Biochemist: Which surface of the target, a glutaredoxin from Candidatus Nanohaloarchaea, does this antibody Fv cover?

Target: MTEAEILTTPTCPHCTKLKEWMDQNGYDYTEVDPEEDTERAVELMRKSGERGVPQTFVGDEFVLGFRPDMVQELMEQSATADVKHR

Starting Fv: VH: QVQLVESGGGLVQPGRSLRLSCAASGFTLSEFGMHWVRQVPGKGLEWVSGIAKSDRQTVYADFVKGRFTIARDNAKNSLFLQMNSLRAEDTALYYCAKLPIVDPSDDENRPVWGQGTTVTVSS VL: AIQMTQSPSSLSASVGDRVTITCRTSQTVLRLLNWYQQKPGKAPKLLIYDASNLASGVPSRFSGSGYGTDFTLTISSLQPEDFATYFCQQEYNEYRAFGQGTKVEIK

Computed backbone of the complex, before any changes:
Amino acid sequence: MTEAEILTTPTCPHCTKLKEWMDQNGYDYTEVDPEEDTERAVELMRKSGERGVPQTFVGDEFVLGFRPDMVQELMEQSATADVKHR
Amino acid sequence: QVQLVESGGGLVQPGRSLRLSCAASGFTLSEFGMHWVRQVPGKGLEWVSGIAKSDRQTVYADFVKGRFTIARDNAKNSLFLQMNSLRAEDTALYYCAKLPIVDPSDDENRPVWGQGTTVTVSS
Amino acid sequence: AIQMTQSPSSLSASVGDRVTITCRTSQTVLRLLNWYQQKPGKAPKLLIYDASNLASGVPSRFSGSGYGTDFTLTISSLQPEDFATYFCQQEYNEYRAFGQGTKVEIK
């Protein structure tokens, strides 16, 4: 089961759009707010090399900003891996 | 010694292309987000493009989107900016920069800028 | 895109004066606002990060404040070497937008 982590803040419009889009598509995620979980946020920012929100992390991959086509690609790649074992 | 050196600037006609290069030394370029920032002489700084630690994660200012492409060659420890369909308003000094991500008082997170390379787009 | 507007565009001041420069953003950037100094013919130098933190090696006469959409850079006692242009820069989103700059000239 693929689950993303999203760097997000409550005041970020693109973060809201991303979460709404992910909810509509049934994609699982956890939120990481830099002001509430600074340690995890810093770990994620070091993976991407960027501080801005939103950022979406799926396994070893990530997407900067509101880019649902790229997020969908990453989420669906993990799902299709299970089909290949048939 | 940490350093960024830009090259590839020059005089070109509108509608033509130019490729800027930026060689990094003293650090591994792929371990950081990297950026291009330009400056028209006597005017302000204008962020152009960035590339994250993933080569697929590129970001562009609206005024260059669709015309410019940022890329990285990790084997050469170099950053590039491919500039297509150049316009007079693209005339500027172009800087390559490593910009801070977390706590820039740490040496690894301190900003690094090159000297810039000049692009002139004129008939 | 987050719009960044600095005030004033330029100013003249005497050595020893208190100088205040403002930066206003079109939406909140929380504390993720940096200040750079640039002298003619030189690359920008980071002064302040995250609104109020002094970068390493920067004199204590420089300070920053603000949160959200309104930010201030203050030079408490202007020195001759502070003749430069100052830029704010946001890091709240994936775009690293700069303000248009404030030129400080010594009277």

Structural biologist: It covers the target's loop from G49 to V53, the helix before it, a strand bearing F62 and L64, and the loop around C12. Numbering is sequential along each chain. Antibody residues are marked heavy or light; unmarked ones are the target's. All structures and binding effects here are computed estimates that experiments would have to confirm.

Biochemist: The starting design is our first incumbent. Is heavy G33K predicted to be a poorer binder?

Structural biologist: Yes, far poorer. The CDR-H1 glycine barely reaches G49 and E50. Lysine forms a salt bridge with E50, but heavy H35 loses its hydrogen bond there and heavy A52 leaves F62 and L64. The side chain probably crowds its neighbours.

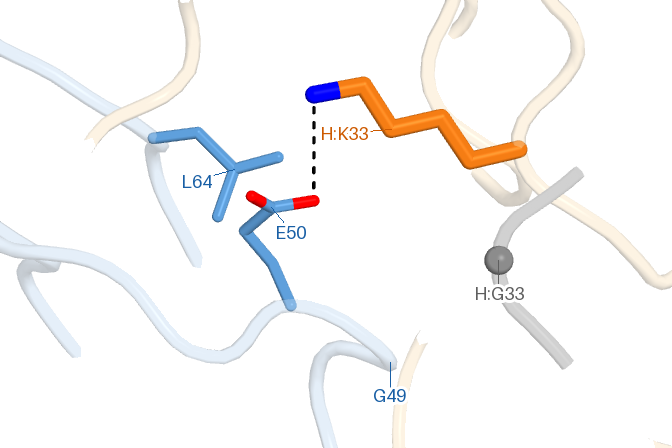
Heavy G33K beside G49, E50 and L64, with the old residue gray, the new orange and the target's blue. These views use one predicted model apiece and draw its polar contacts as dashes; a bond that most other predictions lack is treated as absent in the text.

Biochemist: Any predicted binding penalty from heavy S54A+R56N?

Structural biologist: Yes, a large one. In CDR-H2, the serine rested on F62 and the arginine paired with E73. Losing that charge may matter, but the mutant cannot be placed reliably, so its contacts are unknown and neither mutation can be singled out.

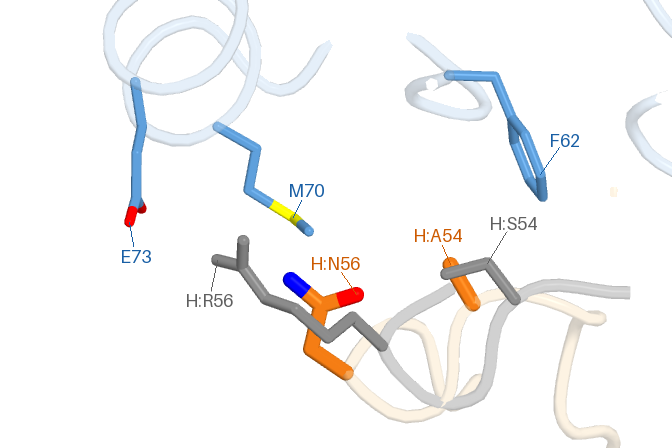
Heavy S54A+R56N with F62, M70 and E73.

Biochemist: Does heavy I101L + light R96K hold the target more firmly in the model?

Structural biologist: Yes, more firmly, so it becomes the incumbent. The CDR-H3 leucine keeps isoleucine's G49 contact and backbone hydrogen bond to R51, and also packs against R46 and E50. The CDR-L3 lysine preserves the E50 salt bridge and adds a hydrogen bond to R51's backbone. Either could contribute.

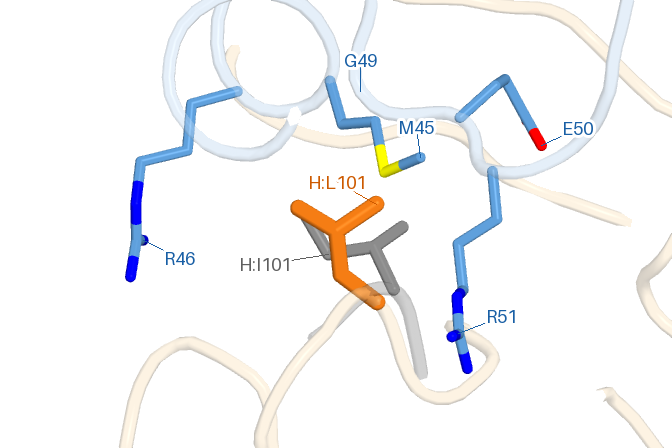
Heavy I101L with R46, G49, E50 and R51.

Biochemist: Is heavy L101H a predicted improvement over this incumbent?

Structural biologist: No, it's on par, so leucine stays. Histidine covers the same patch plus M45 and R51, trading the R51 hydrogen bond for bonds to the M45 and E50 backbones. Apparently a polar ring can fill this space too.

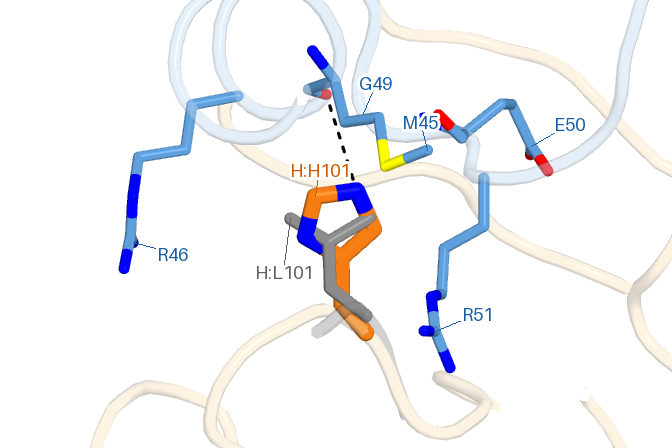
Heavy L101H with M45, R46, E50 and R51.

Biochemist: Classify the computed effect of heavy V59I on binding: increased, decreased or unchanged?

Structural biologist: Decreased, in the model. The CDR-H2 valine only grazes L64 and R67, while isoleucine packs against L64. That looks favorable, so the contacts don't explain the loss.

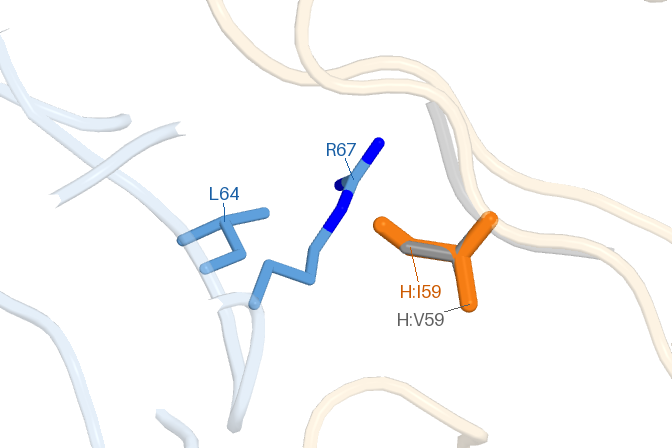
Heavy V59I with L64 and R67.

Biochemist: Does heavy N109E do anything to modelled binding?

Structural biologist: Yes, it is predicted to strengthen it, and we have a new incumbent. The CDR-H3 asparagine hardly meets R46, whereas glutamate forms a salt bridge with it. Extra reach and a complementary charge are the likely reasons.

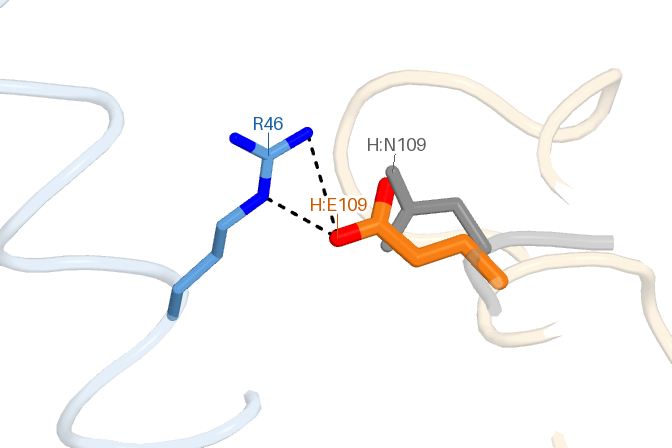
Heavy N109E with R46.

Biochemist: Is heavy V59Y+L101D expected to bind more poorly than the incumbent?

Structural biologist: Yes, more poorly. Tyrosine packs on L64 and R67 and hydrogen-bonds to both, but aspartate retains only G49 from leucine's patch. Lost packing and a negative charge near E50 could hurt, though the tyrosine may share the blame.

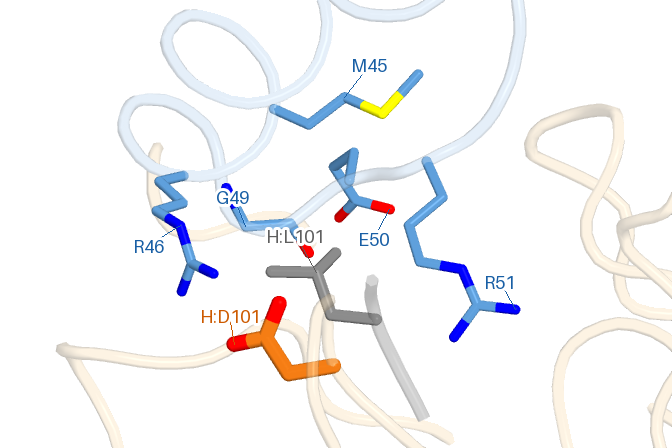
Heavy L101D with R46, G49, E50 and R51.

Biochemist: Does light T28L+E94N carry a computed penalty?

Structural biologist: None, and no bonus either, so the incumbent stays. In CDR-L1, leucine sits against T11 as threonine did. In CDR-L3, asparagine settles on G52, which glutamate only brushed. Both positions seem tolerant.

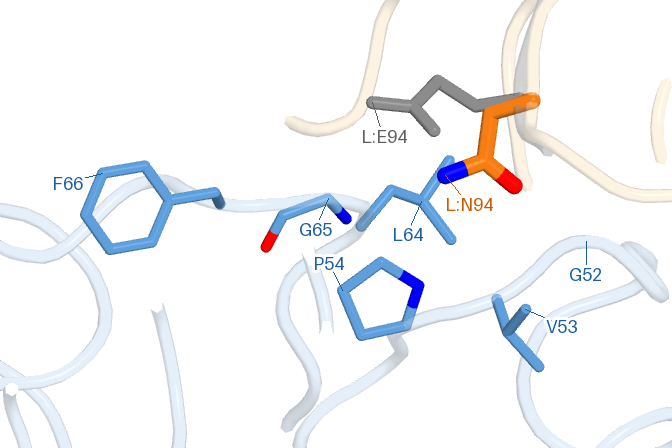
Light E94N with G52, V53, G65 and F66.

Biochemist: Does heavy G33N leave the target bound more firmly in the prediction?

Structural biologist: No, less firmly. Unlike glycine, asparagine packs on G49 and hydrogen-bonds through its side chain's reach to the S48 and G49 backbones. Yet heavy H35 again lets go of E50, and heavy A52 of L64. Even a modest side chain seems too big.

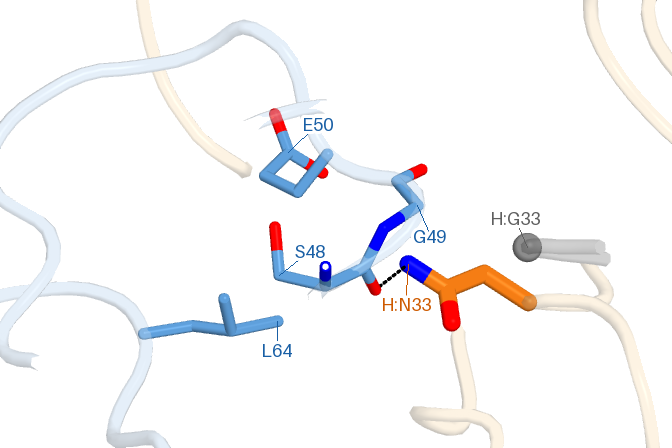
Heavy G33N with S48, G49, E50 and L64.

Biochemist: Would heavy G33I + light K96R improve predicted binding?

Structural biologist: No, it's a big step backward. Isoleucine presses on G49 and E50, and the restored arginine keeps the E50 salt bridge, but heavy H35 and heavy A52 lose their contacts. I suspect crowding again, although the reversion may contribute.

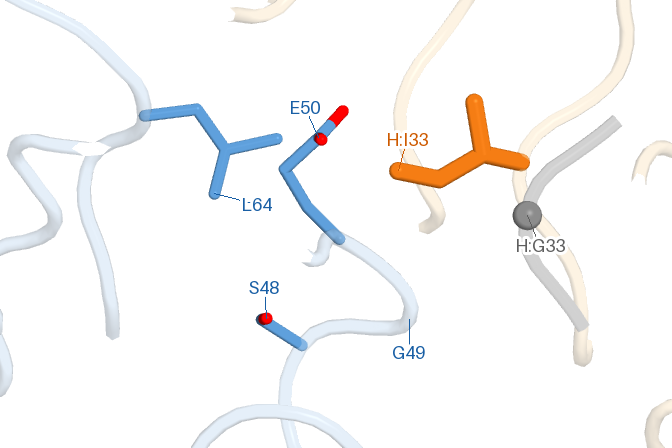
Heavy G33I with S48, G49, E50 and L64.

Biochemist: With light R31K+E91S, is modelled binding increased, decreased or unchanged?

Structural biologist: Essentially unchanged, so we keep the incumbent. The CDR-L1 lysine gives up arginine's salt bridge to E35, and the CDR-L3 serine only skims R51, where glutamate packed. Heavy L101 gains contact with R51, perhaps compensating. Heavy H35 loses its E50 bond here too, so that loss alone probably doesn't explain the earlier setbacks.

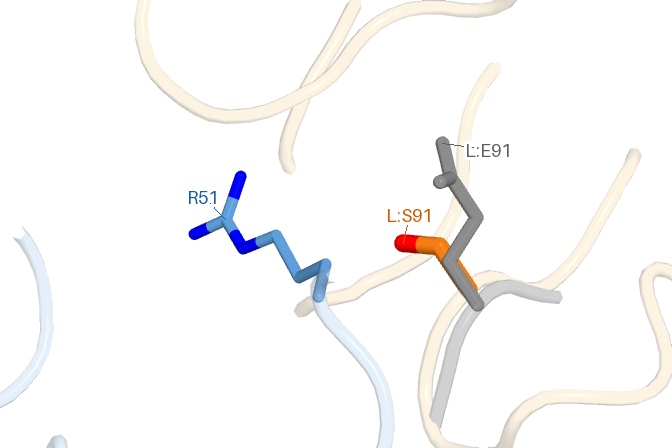
Light E91S with R51.

Biochemist: Does heavy L101A affect predicted binding at all?

Structural biologist: Yes, it weakens it in the model. Alanine abandons leucine's packing on R46, G49 and E50 and scarcely reaches R51, although light E91 gains a salt bridge there. Since histidine was tolerated, this position appears to need bulk.

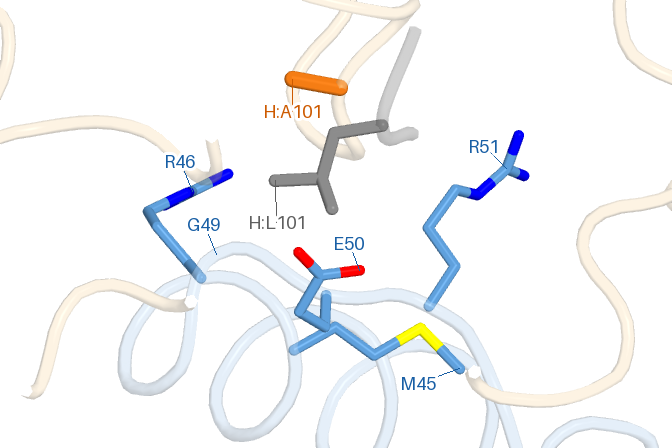
Heavy L101A with R46, G49, E50 and R51.

Biochemist: Is heavy A52I a poorer binder than the incumbent, as computed?

Structural biologist: Yes, poorer. Isoleucine keeps alanine's contacts with F62 and L64 and adds E50, but neighbouring heavy K53 loses its backbone hydrogen bond to S48 and its packing on K47. The branched side chain may push CDR-H2 out of position.

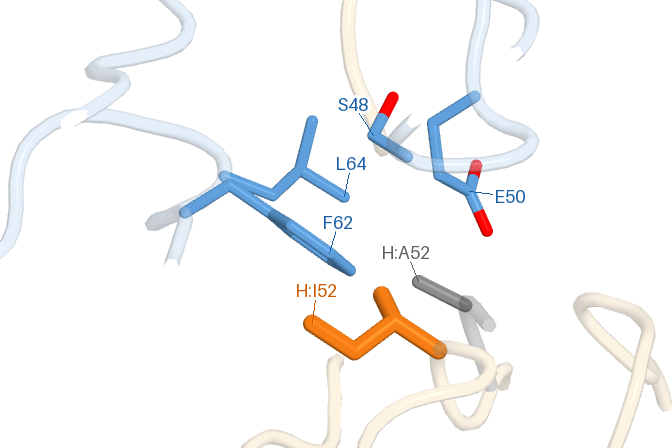
Heavy A52I with S48, E50, F62 and L64.

Biochemist: Any expected penalty from heavy S54K?

Structural biologist: Yes, a penalty. Serine lay against F62, while lysine finds no lasting partner, and heavy A52 slips off L64. A long, charged side chain seems ill suited to this hydrophobic patch.

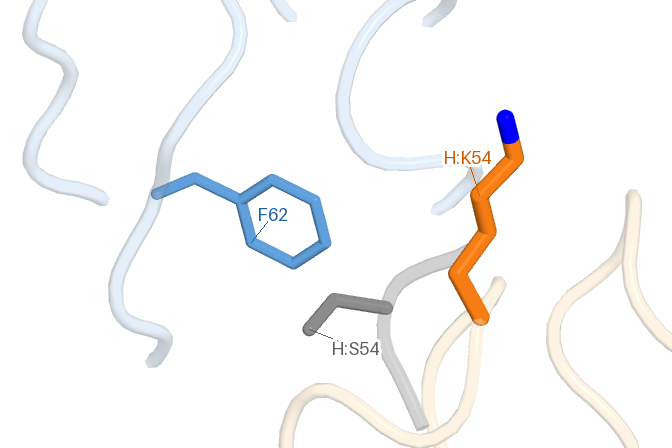
Heavy S54K with F62.

Biochemist: Is the modelled grip firmer with light L30I+L32E?

Structural biologist: Yes, firmer, and this mutant takes over as incumbent. In CDR-L1, isoleucine packs on E35 as leucine did. Glutamate replaces a leucine that barely met R51 and forms a salt bridge with it, while heavy L101 gains M45. The charge pair is a plausible cause, but neither mutation appears alone.

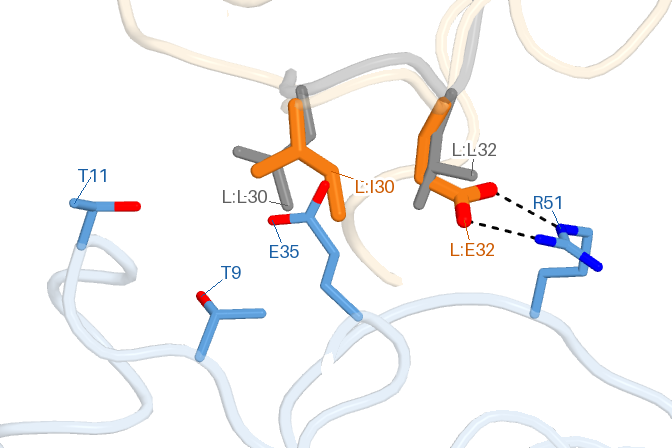
Light L30I+L32E with T9, T11, E35 and R51.

Biochemist: Is light D50Q+Y92Q a predicted improvement?

Structural biologist: No, it's on par, and the incumbent stands. At light 50, in CDR-L2, the R51 salt bridge becomes a hydrogen bond. At light 92, glutamine sheds tyrosine's packing and its bond to T11, but keeps hydrogen bonds to T9 and the V53 backbone. Those may be enough.

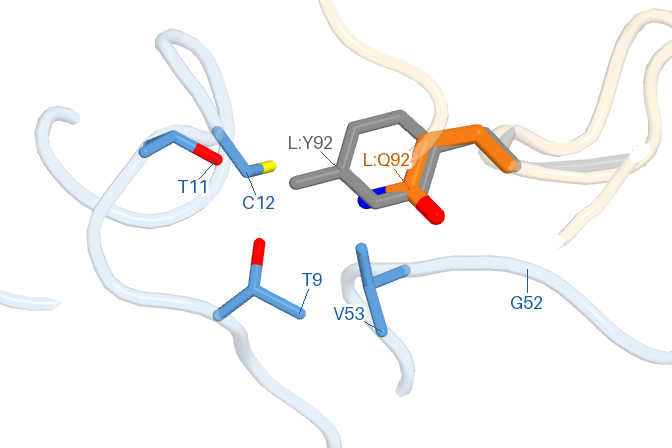
Light Y92Q with T9, T11, C12 and V53.

Biochemist: Which design comes out best overall?

Structural biologist: The one combining heavy I101L+N109E with light L30I+L32E+R96K. It is predicted to bind far better than the start, with a confidently modelled interface.

Final Fv: VH: QVQLVESGGGLVQPGRSLRLSCAASGFTLSEFGMHWVRQVPGKGLEWVSGIAKSDRQTVYADFVKGRFTIARDNAKNSLFLQMNSLRAEDTALYYCAKLPLVDPSDDEERPVWGQGTTVTVSS VL: AIQMTQSPSSLSASVGDRVTITCRTSQTVIRELNWYQQKPGKAPKLLIYDASNLASGVPSRFSGSGYGTDFTLTISSLQPEDFATYFCQQEYNEYKAFGQGTKVEIK

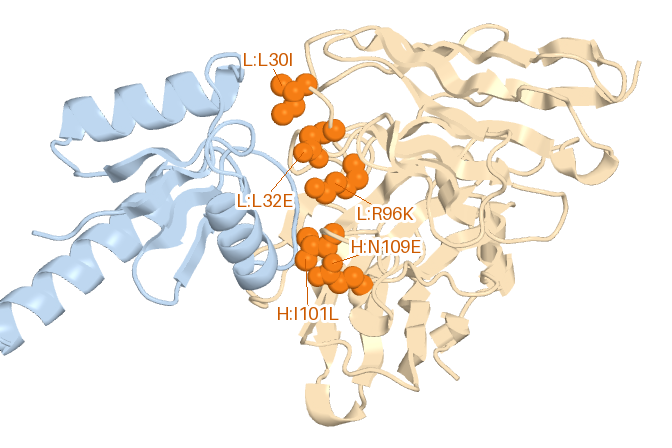
The final complex, with the target pale blue, the Fv pale orange and the mutated side chains as orange spheres.

Biochemist: So what does this target want from a binder?

Structural biologist: The predictions favor complementary charges around its central loop and helix: glutamate at heavy 109 for R46, probably glutamate at light 32 for R51, and a positive residue at light 96 for E50. They favor a sizeable side chain at heavy 101, leucine or histidine, lying across R46, G49 and E50.

Along the target's strand, they favor keeping heavy A52 and heavy S54 small against F62. Heavy Q57 bonds to that strand's backbone and heavy R56 pairs with E73, though neither is changed alone. Light 28, 31, 50, 91, 92 and 94 look more forgiving, at least in the pairs tried.

They argue against replacing heavy G33, enlarging heavy 52, 54 or 59, and shrinking heavy 101. At the tight positions, a new contact often comes with the loss of its neighbours' contacts.